Mutating a minibinder against a plasmid related protein from Acidithiobacillaceae

The target is a plasmid related protein from Acidithiobacillaceae, or possibly one domain of it: MSASKTLLFPMGQILASPDAWAILEAGNVDPQEILRRHATGDWEESMDEDLAAASRQAIDSGATIVTTWQIGGYTLWVRTDATRQTTILDIPLDN

The starting minibinder is: LLKKNDWHILFFSNDDDDDDFLFFYFYDEPYSLDDFKKIIKYLKNDPDLEVYVKEYGDEDDDDYRLYALVRYKQ

Here is the predicted structure of the unmutated complex.
Amino acid sequence: MSASKTLLFPMGQILASPDAWAILEAGNVDPQEILRRHATGDWEESMDEDLAAASRQAIDSGATIVTTWQIGGYTLWVRTDATRQTTILDIPLDN
Amino acid sequence: LLKKNDWHILFFSNDDDDDDFLFFYFYDEPYSLDDFKKIIKYLKNDPDLEVYVKEYGDEDDDDYRLYALVRYKQ
């Protein structure tokens, strides 16, 4: 019986945009580590204090949970939707 | 926003701590590496699917991880 970790919320089905996967692979970053930290609340040092507070509140309220991560000069977004059925890793590109 | 071009990621790990994470995360029950390989084979046989496989470490090691990225062909 294993009980060494506690997820704060379920992440559901995991998706990654092609750009997000390419950046993770190029940086030799294992997505499991990012996903584990996202789901266990280990992200206060990875993102702006106001964003971290909003994401922590989203856990309790059932809103979309967003964390951000710096990888090789890119900002990776990890977003778990309100229904907790989907989590996507994405590189947002604002044109 | 879910897009057809996005990868669906399936994940296997030998790590006992990751087993709890993986079990809670993907399925109601843990599955074996052999079961995961059968799933990958099934997905690769689907003519509508694109499958990319990435592994880290050696199968016999506790730090072994296997990803299957799956999407519809474009």
């Amino acid at each position: 019986m294993s009980a060494s970790k506690t997820l704060l919320f379920p992440m559901g089905q995991i998706l990654a945009s092609p750009d997000a996967w390419a950046i993770l692979e190029a940086g030799n970053v294992d997505p499991q580590e990012i996903l584990r930290r996202h789901a266990t609340g280990d992200w206060e040092e990875s993102m702006d204090e106001d964003l971290a507070a909003a994401s922590r509140q989203a856990i309790d309220s059932g809103a979309t949970i967003v964390t951000t991560w710096q990888i090789g000069g890119y900002t990776l977004w990890v977003r778990t939707d309100a229904t907790r059925q989907t989590t996507i890793l994405d590189i947002p590109l604002d044109n | 926003l879910l897009k057809k071009n996005d990868w669906h990621i399936l994940f296997f790990s030998n790590d006992d701590d990751d087993d709890d994470f993986l079990f809670f995360y993907f399925y109601d029950e843990p599955y074996s590496l052999d079961d995961f390989k059968k799933i990958i084979k099934y997905l690769k046989n689907d003519p509508d699917l694109e499958v990319y496989v990435k592994e880290y470490g050696d199968e016999d090691d506790d730090d072994y991880r296997l990803y299957a990225l799956v999407r519809y062909k474009q």

Every structure and change in binding described here comes from prediction, not from measurement.

1. Lys3Tyr/Phe24Tyr is predicted to bind better than the starting design and becomes the parent. In a binder loop, Lys3 has no stable contact, whereas Tyr3 lies against target Leu15 and Thr86. Binder Tyr56 also gains a hydrogen bond to the backbone of target Val29. Helix position 24 stays off the target, so the new ring at 3 is the likelier contributor, though neither mutation is tested alone.

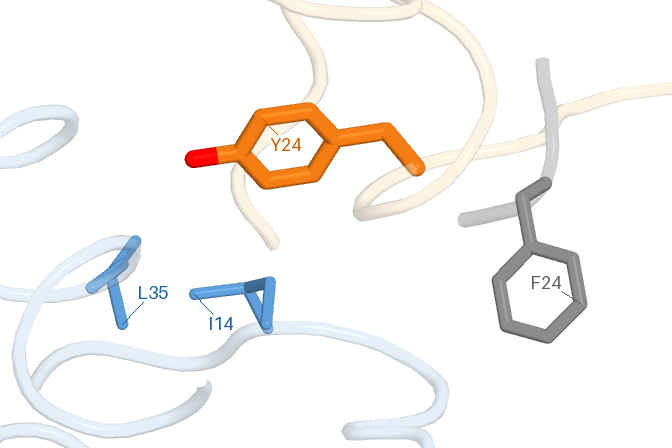
Phe24Tyr near target Ile14 and Leu35, with the old binder laid onto the new pose, the old side chain gray, the new one orange and target residues blue. In every panel, a dashed line is a polar contact in that particular model; the text goes by what most predictions agree on, which may be fewer bonds.

2. Asp17Thr/Tyr24Ile is far inferior by the score, and the mutant cannot be placed reliably on the target. In the parent's first helix, Asp17 only grazes target Ser2 and Ser4, and Tyr24 makes no lasting contact. The contacts do not explain so large a loss.

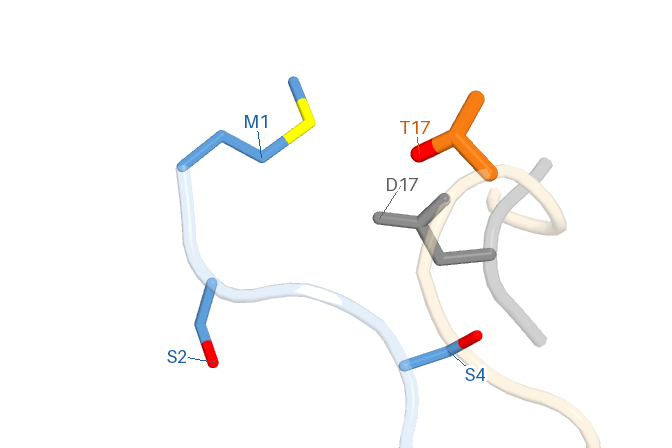
Asp17Thr laid onto the parent's pose, near target Met1, Ser2 and Ser4.

3. With Ile9Tyr/Tyr67Gln, predicted binding is greatly reduced, and no credible complex emerges. Ile9, on the parent's first strand, pairs backbone to backbone with target Ile14 and nestles against Ile14, Ala16 and Trp21. Tyr67, on its third strand, rests on target Asp30 and Pro31 and hydrogen bonds to Asp30 and the Gln32 backbone. Tyrosine may crowd the first site, and glutamine may cover too little of the second.

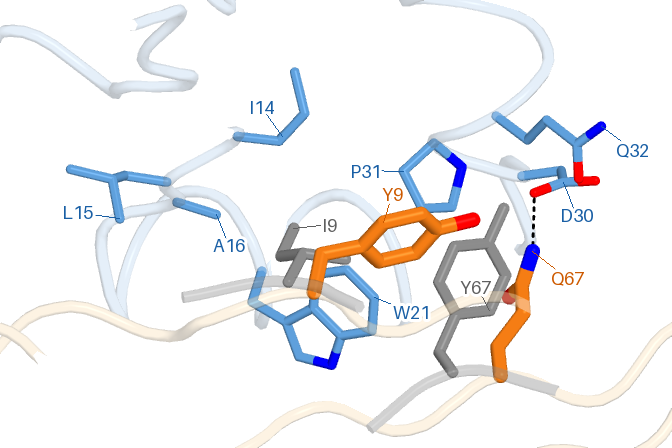
Ile9Tyr/Tyr67Gln with target Ile14, Ala16, Trp21 and Asp30 through Gln32.

4. Tyr27Phe/Tyr56Phe is predicted to be beneficial, and both mutations are kept. Binder loop position 27 has no stable contact either way. On the second strand, Phe56 gives up the hydrogen bond to target Val29 but spreads over Asn28, Val29 and Asp30, suggesting that the ring matters more than the hydroxyl. Binder Tyr25 also meets target Gln13, and binder Lys54 gains a hydrogen bond to target Asn28.

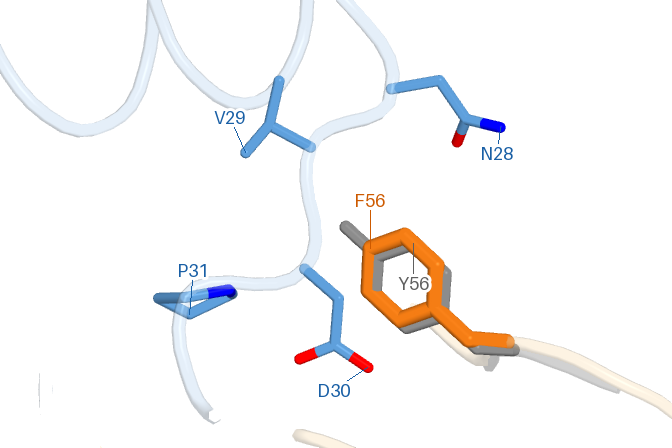
Tyr56Phe beside target Asn28, Val29, Asp30 and Pro31.

5. Lys54Val gives much lower predicted affinity, with no dependable binding mode. From the binder's second strand, Lys54 lies against target Trp21 and Glu25, forms a salt bridge with Glu25 and hydrogen bonds to Asn28. Valine generally suits strands, but it has neither the reach nor the charged tip that this site appears to need.

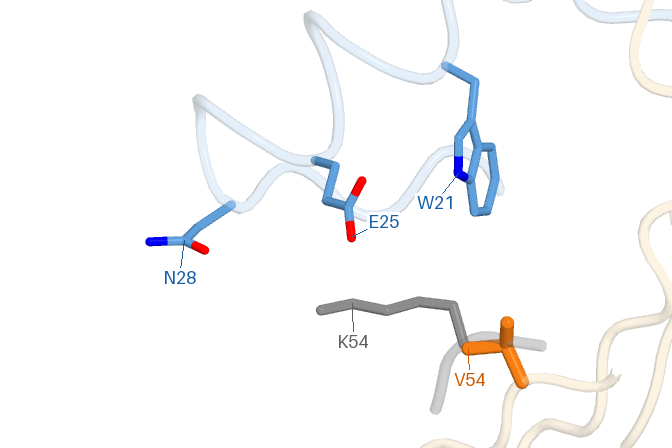
Lys54Val with target Trp21, Glu25 and Asn28.

6. His8Tyr is predicted to be strongly deleterious. On the binder's first strand, His8 touches target Leu15; Tyr8 touches both Leu15 and Gln13, and binder Tyr3 picks up target Thr86 in this comparison. These added contacts leave the loss unexplained, a reminder that more contact need not mean better predicted binding.

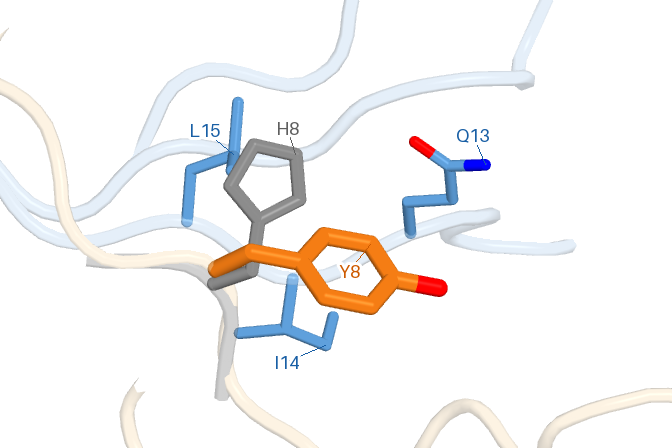
His8Tyr beside target Gln13, Ile14 and Leu15.

7. The Phe56Ser/Tyr67Lys mutant is predicted to bind far worse, and its position on the target is uncertain. In the parent, these rings together cover the target from Asn28 to Pro31. Lysine might seem a good partner for target Asp30, but its charge apparently cannot make up for removing both rings and the tyrosine hydroxyl.

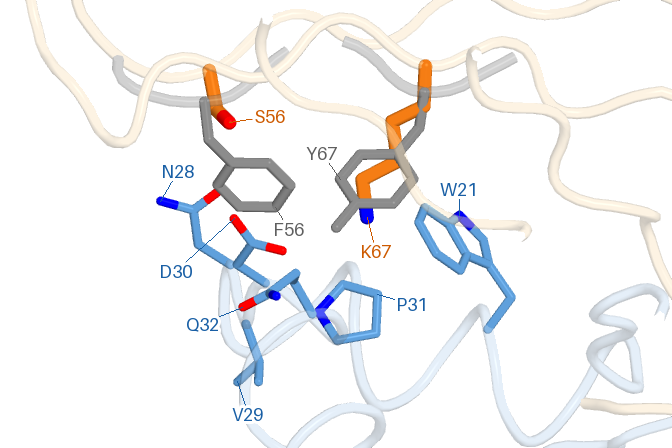
Phe56Ser/Tyr67Lys laid onto the parent's pose, with target Trp21 and Asn28 through Gln32.

8. Leu1Gln is superior by the score and joins the parent. Neither residue engages the target steadily from the binder's terminal loop. Nearby, however, binder Tyr3 gains contact with target Thr86 and Ile88, and binder Asp6 with target Ser17. The effect is presumably indirect, with a polar end letting the loop settle differently.

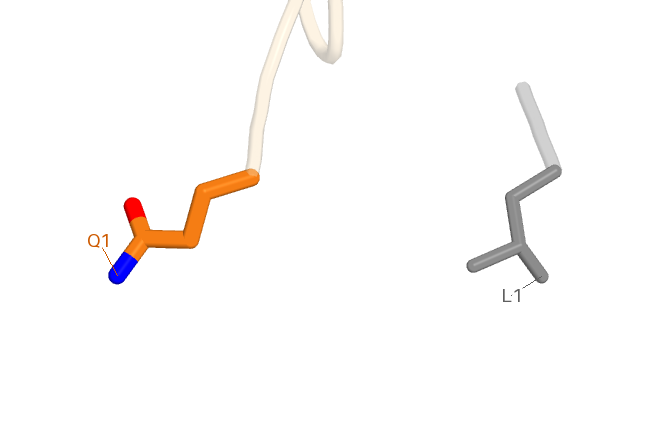
Leu1Gln with the old binder laid onto the new pose and no target residue close enough to draw.

9. Ile9Val/Asp17Ser leaves predicted binding essentially unchanged, so the parent stays. Binder Val9 preserves the backbone hydrogen bond to target Ile14 and the packing against Ile14, Leu15 and Ala16, as befits a similar branched side chain. Binder Ser17 loses only a glancing contact with target Arg36. Target Trp21 exchanges contact with binder Tyr52 for contact with binder Tyr67.

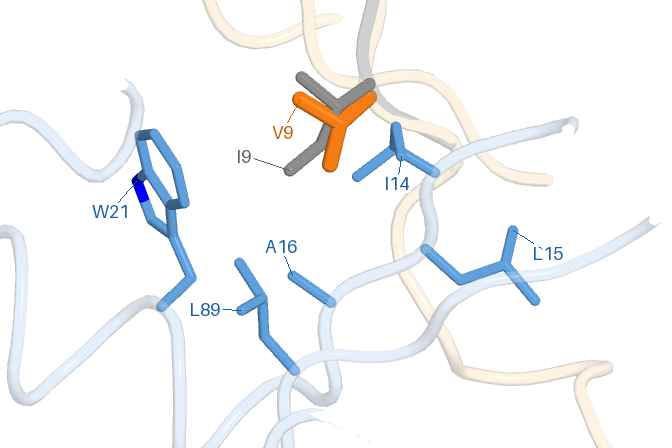
Ile9Val among target Ile14, Leu15, Ala16, Trp21 and Leu89.

10. For Asn5Leu/Tyr67His, predicted affinity is far lower, and no reliable complex is found. Asn5, in the binder's loop, merely brushes target Pro18, so suspicion falls mainly on position 67. Histidine is aromatic but shorter than tyrosine, and probably cannot reproduce its hydrogen bonds to target Asp30 and Gln32.

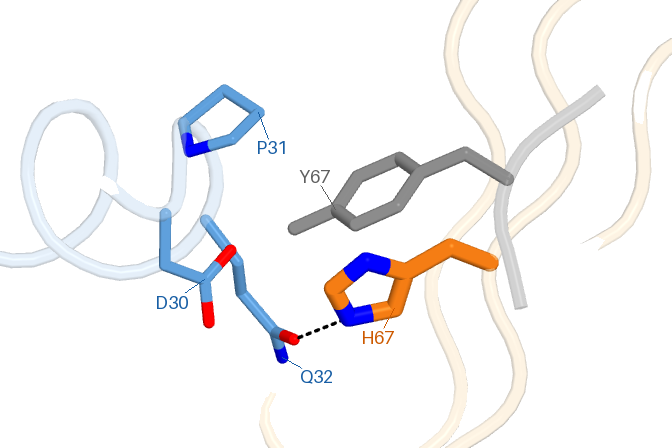
Tyr67His with target Asp30, Pro31 and Gln32.

11. Asn5Asp/Asp6Tyr/Lys41Glu/Tyr42Asp improves predicted binding, and all four mutations are carried forward. In the binder's loop, Asp6 touches target Ser17 and Ile88; Tyr6 extends this to Leu15, Ala16, Pro18 and Asp90, and hydrogen bonds to Asp90. Binder Asp5 settles onto target Pro18 and binder Arg65 gains a salt bridge with target Glu33, while binder Tyr3 leaves target Thr86. Positions 41 and 42, in the binder's second helix, stay outside the interface. Tyrosine plausibly suits a largely nonpolar patch with an acidic edge better than aspartate does, but its share is not isolated.

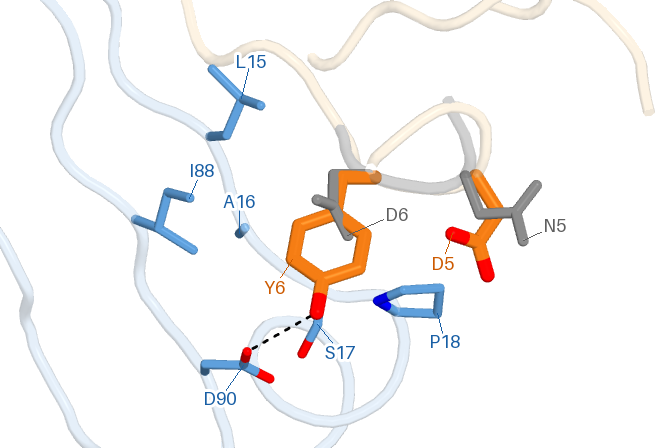
Asn5Asp/Asp6Tyr with target Leu15 through Pro18, Ile88 and Asp90.

12. Tyr52His/Phe56Asn is predicted to bind worse. On the parent's second strand, Tyr52 leans on target Trp21 and hydrogen bonds to Glu25, while Phe56 covers target Asn28 through Pro31. Neither smaller replacement holds a contact, and binder Asp18, Lys54 and Tyr67 lose interactions too. New packing by binder Ile9 and Phe11 apparently does not compensate.

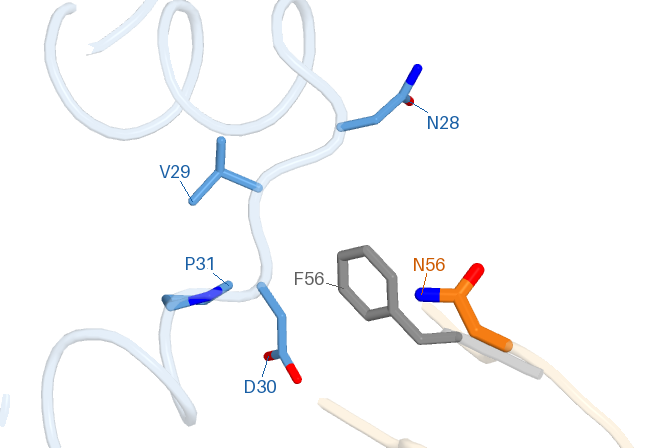
Phe56Asn beside target Asn28, Val29, Asp30 and Pro31.

13. Phe11His/Arg65Leu sharply reduces predicted binding. On the binder's first strand, His11 keeps the contact with target Gln32 and adds a hydrogen bond. On the third, Leu65 still touches target Asp30 but cannot form arginine's salt bridges with Asp30 and Glu33. Binder Lys54, Phe56 and Tyr67 also shed contacts. The missing positive charge is a likely cause, although His11 may contribute.

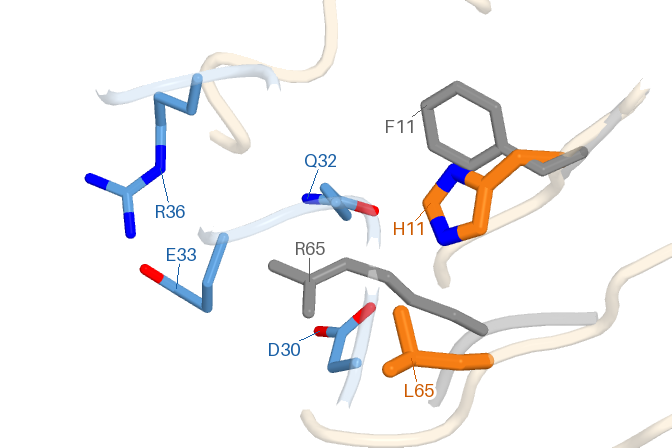
Phe11His/Arg65Leu with target Asp30, Gln32, Glu33 and Arg36.

14. Asp15Leu/Leu22Phe is inferior by the score. Unlike Leu22, Phe22 reaches from the binder's first helix to target Met11, Gln32, Leu35 and Arg36. But binder loop position 15 trades its salt bridge with target Arg36 for a faint touch on Gln32, and binder Asp18 loses its hold on both. The lost polar interactions seem to outweigh the added packing.

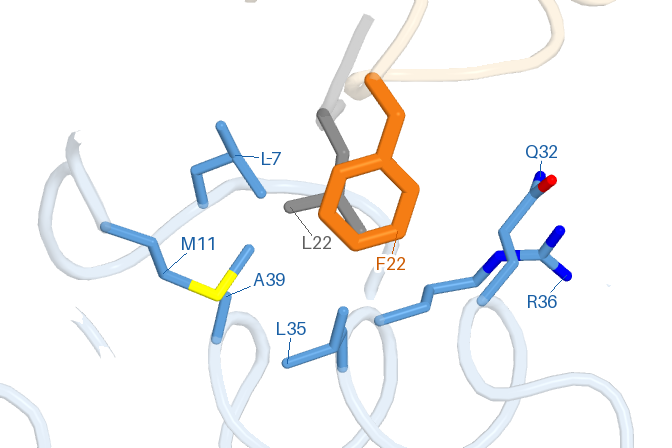
Leu22Phe among target Leu7, Met11, Gln32, Leu35 and Arg36.

15. Tyr6Ile/Phe56Asn is predicted to be highly deleterious. Binder Ile6 retains target Leu15, Ala16, Ser17 and Ile88 but misses Pro18 and Asp90, and binder Asn56 hardly reaches target Asp30. Binder Tyr3, Asp5 and Lys54 lose contacts as well, though Ile9 gains target Trp21. Phe56Asn also occurs in mutant 12, so the larger drop here hints that Tyr6 matters, without proving it.

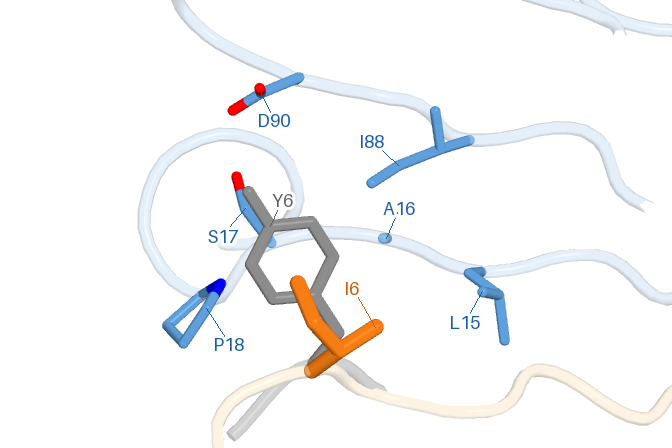
Tyr6Ile with target Leu15 through Pro18, Ile88 and Asp90.

16. With Trp7Thr/His8Met/Leu22Tyr/Arg65Ile, predicted affinity is much lower, and the mutant has no trustworthy placement. On the parent's first strand, Trp7 pairs with the backbone of target Ala16 and lies against Trp21, while His8 hydrogen bonds to target Gln13 and touches Leu15. Binder Leu22 has no stable contact. Disturbing this strand while removing the Arg65 salt bridges could explain the loss, but no single mutation can be blamed.

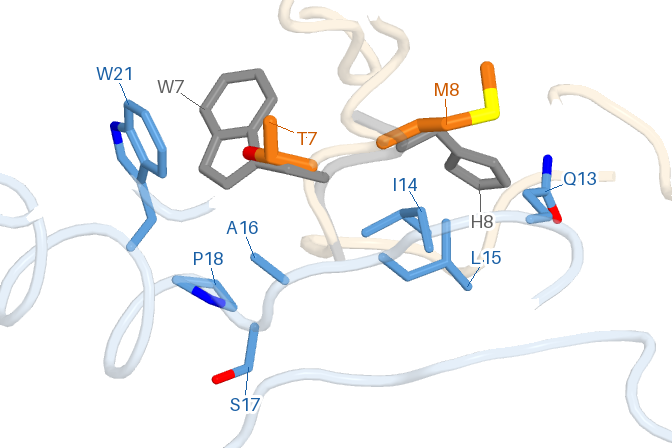
Trp7Thr/His8Met with target Gln13 through Pro18 and Trp21.

The best design is mutant 11, which carries Leu1Gln/Lys3Tyr/Asn5Asp/Asp6Tyr/Phe24Tyr/Tyr27Phe/Lys41Glu/Tyr42Asp/Tyr56Phe. It is predicted to bind far better than the start, through a confidently modelled interface. Its sequence is: QLYKDYWHILFFSNDDDDDDFLFYYFFDEPYSLDDFKKIIEDLKNDPDLEVYVKEFGDEDDDDYRLYALVRYKQ

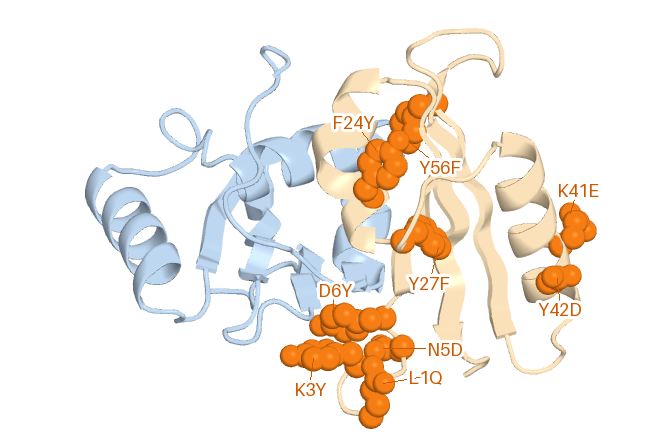
The whole final complex, with the target pale blue, the binder pale orange and side chains that differ from the start as orange spheres.

What does this target want? The predictions favor a binder strand that pairs with the backbone of target Ile14 and Ala16, carrying Trp7, His8 and a branched aliphatic residue, isoleucine or valine, at 9. In the preceding loop, they favor tyrosines at 3 and 6 over target Leu15 and Ile88, with Tyr6 hydrogen bonding to target Asp90.

Across the target's surface from Trp21 to Glu33, they favor rings alongside long, positively charged side chains: binder Tyr52, Phe56 and Tyr67, with Lys54 and Arg65. Near target Arg36 the preferred charge reverses, calling for binder Asp15 and Asp18. Binder Phe21 and Leu69 add packing but are never varied.

The clearest things to avoid are valine at 54 and tyrosine at 8, each tested alone. Combined mutations also argue against shrinking the rings at 6, 52, 56 and 67, and against trading the salt bridges at 15 and 65 for hydrophobic contact.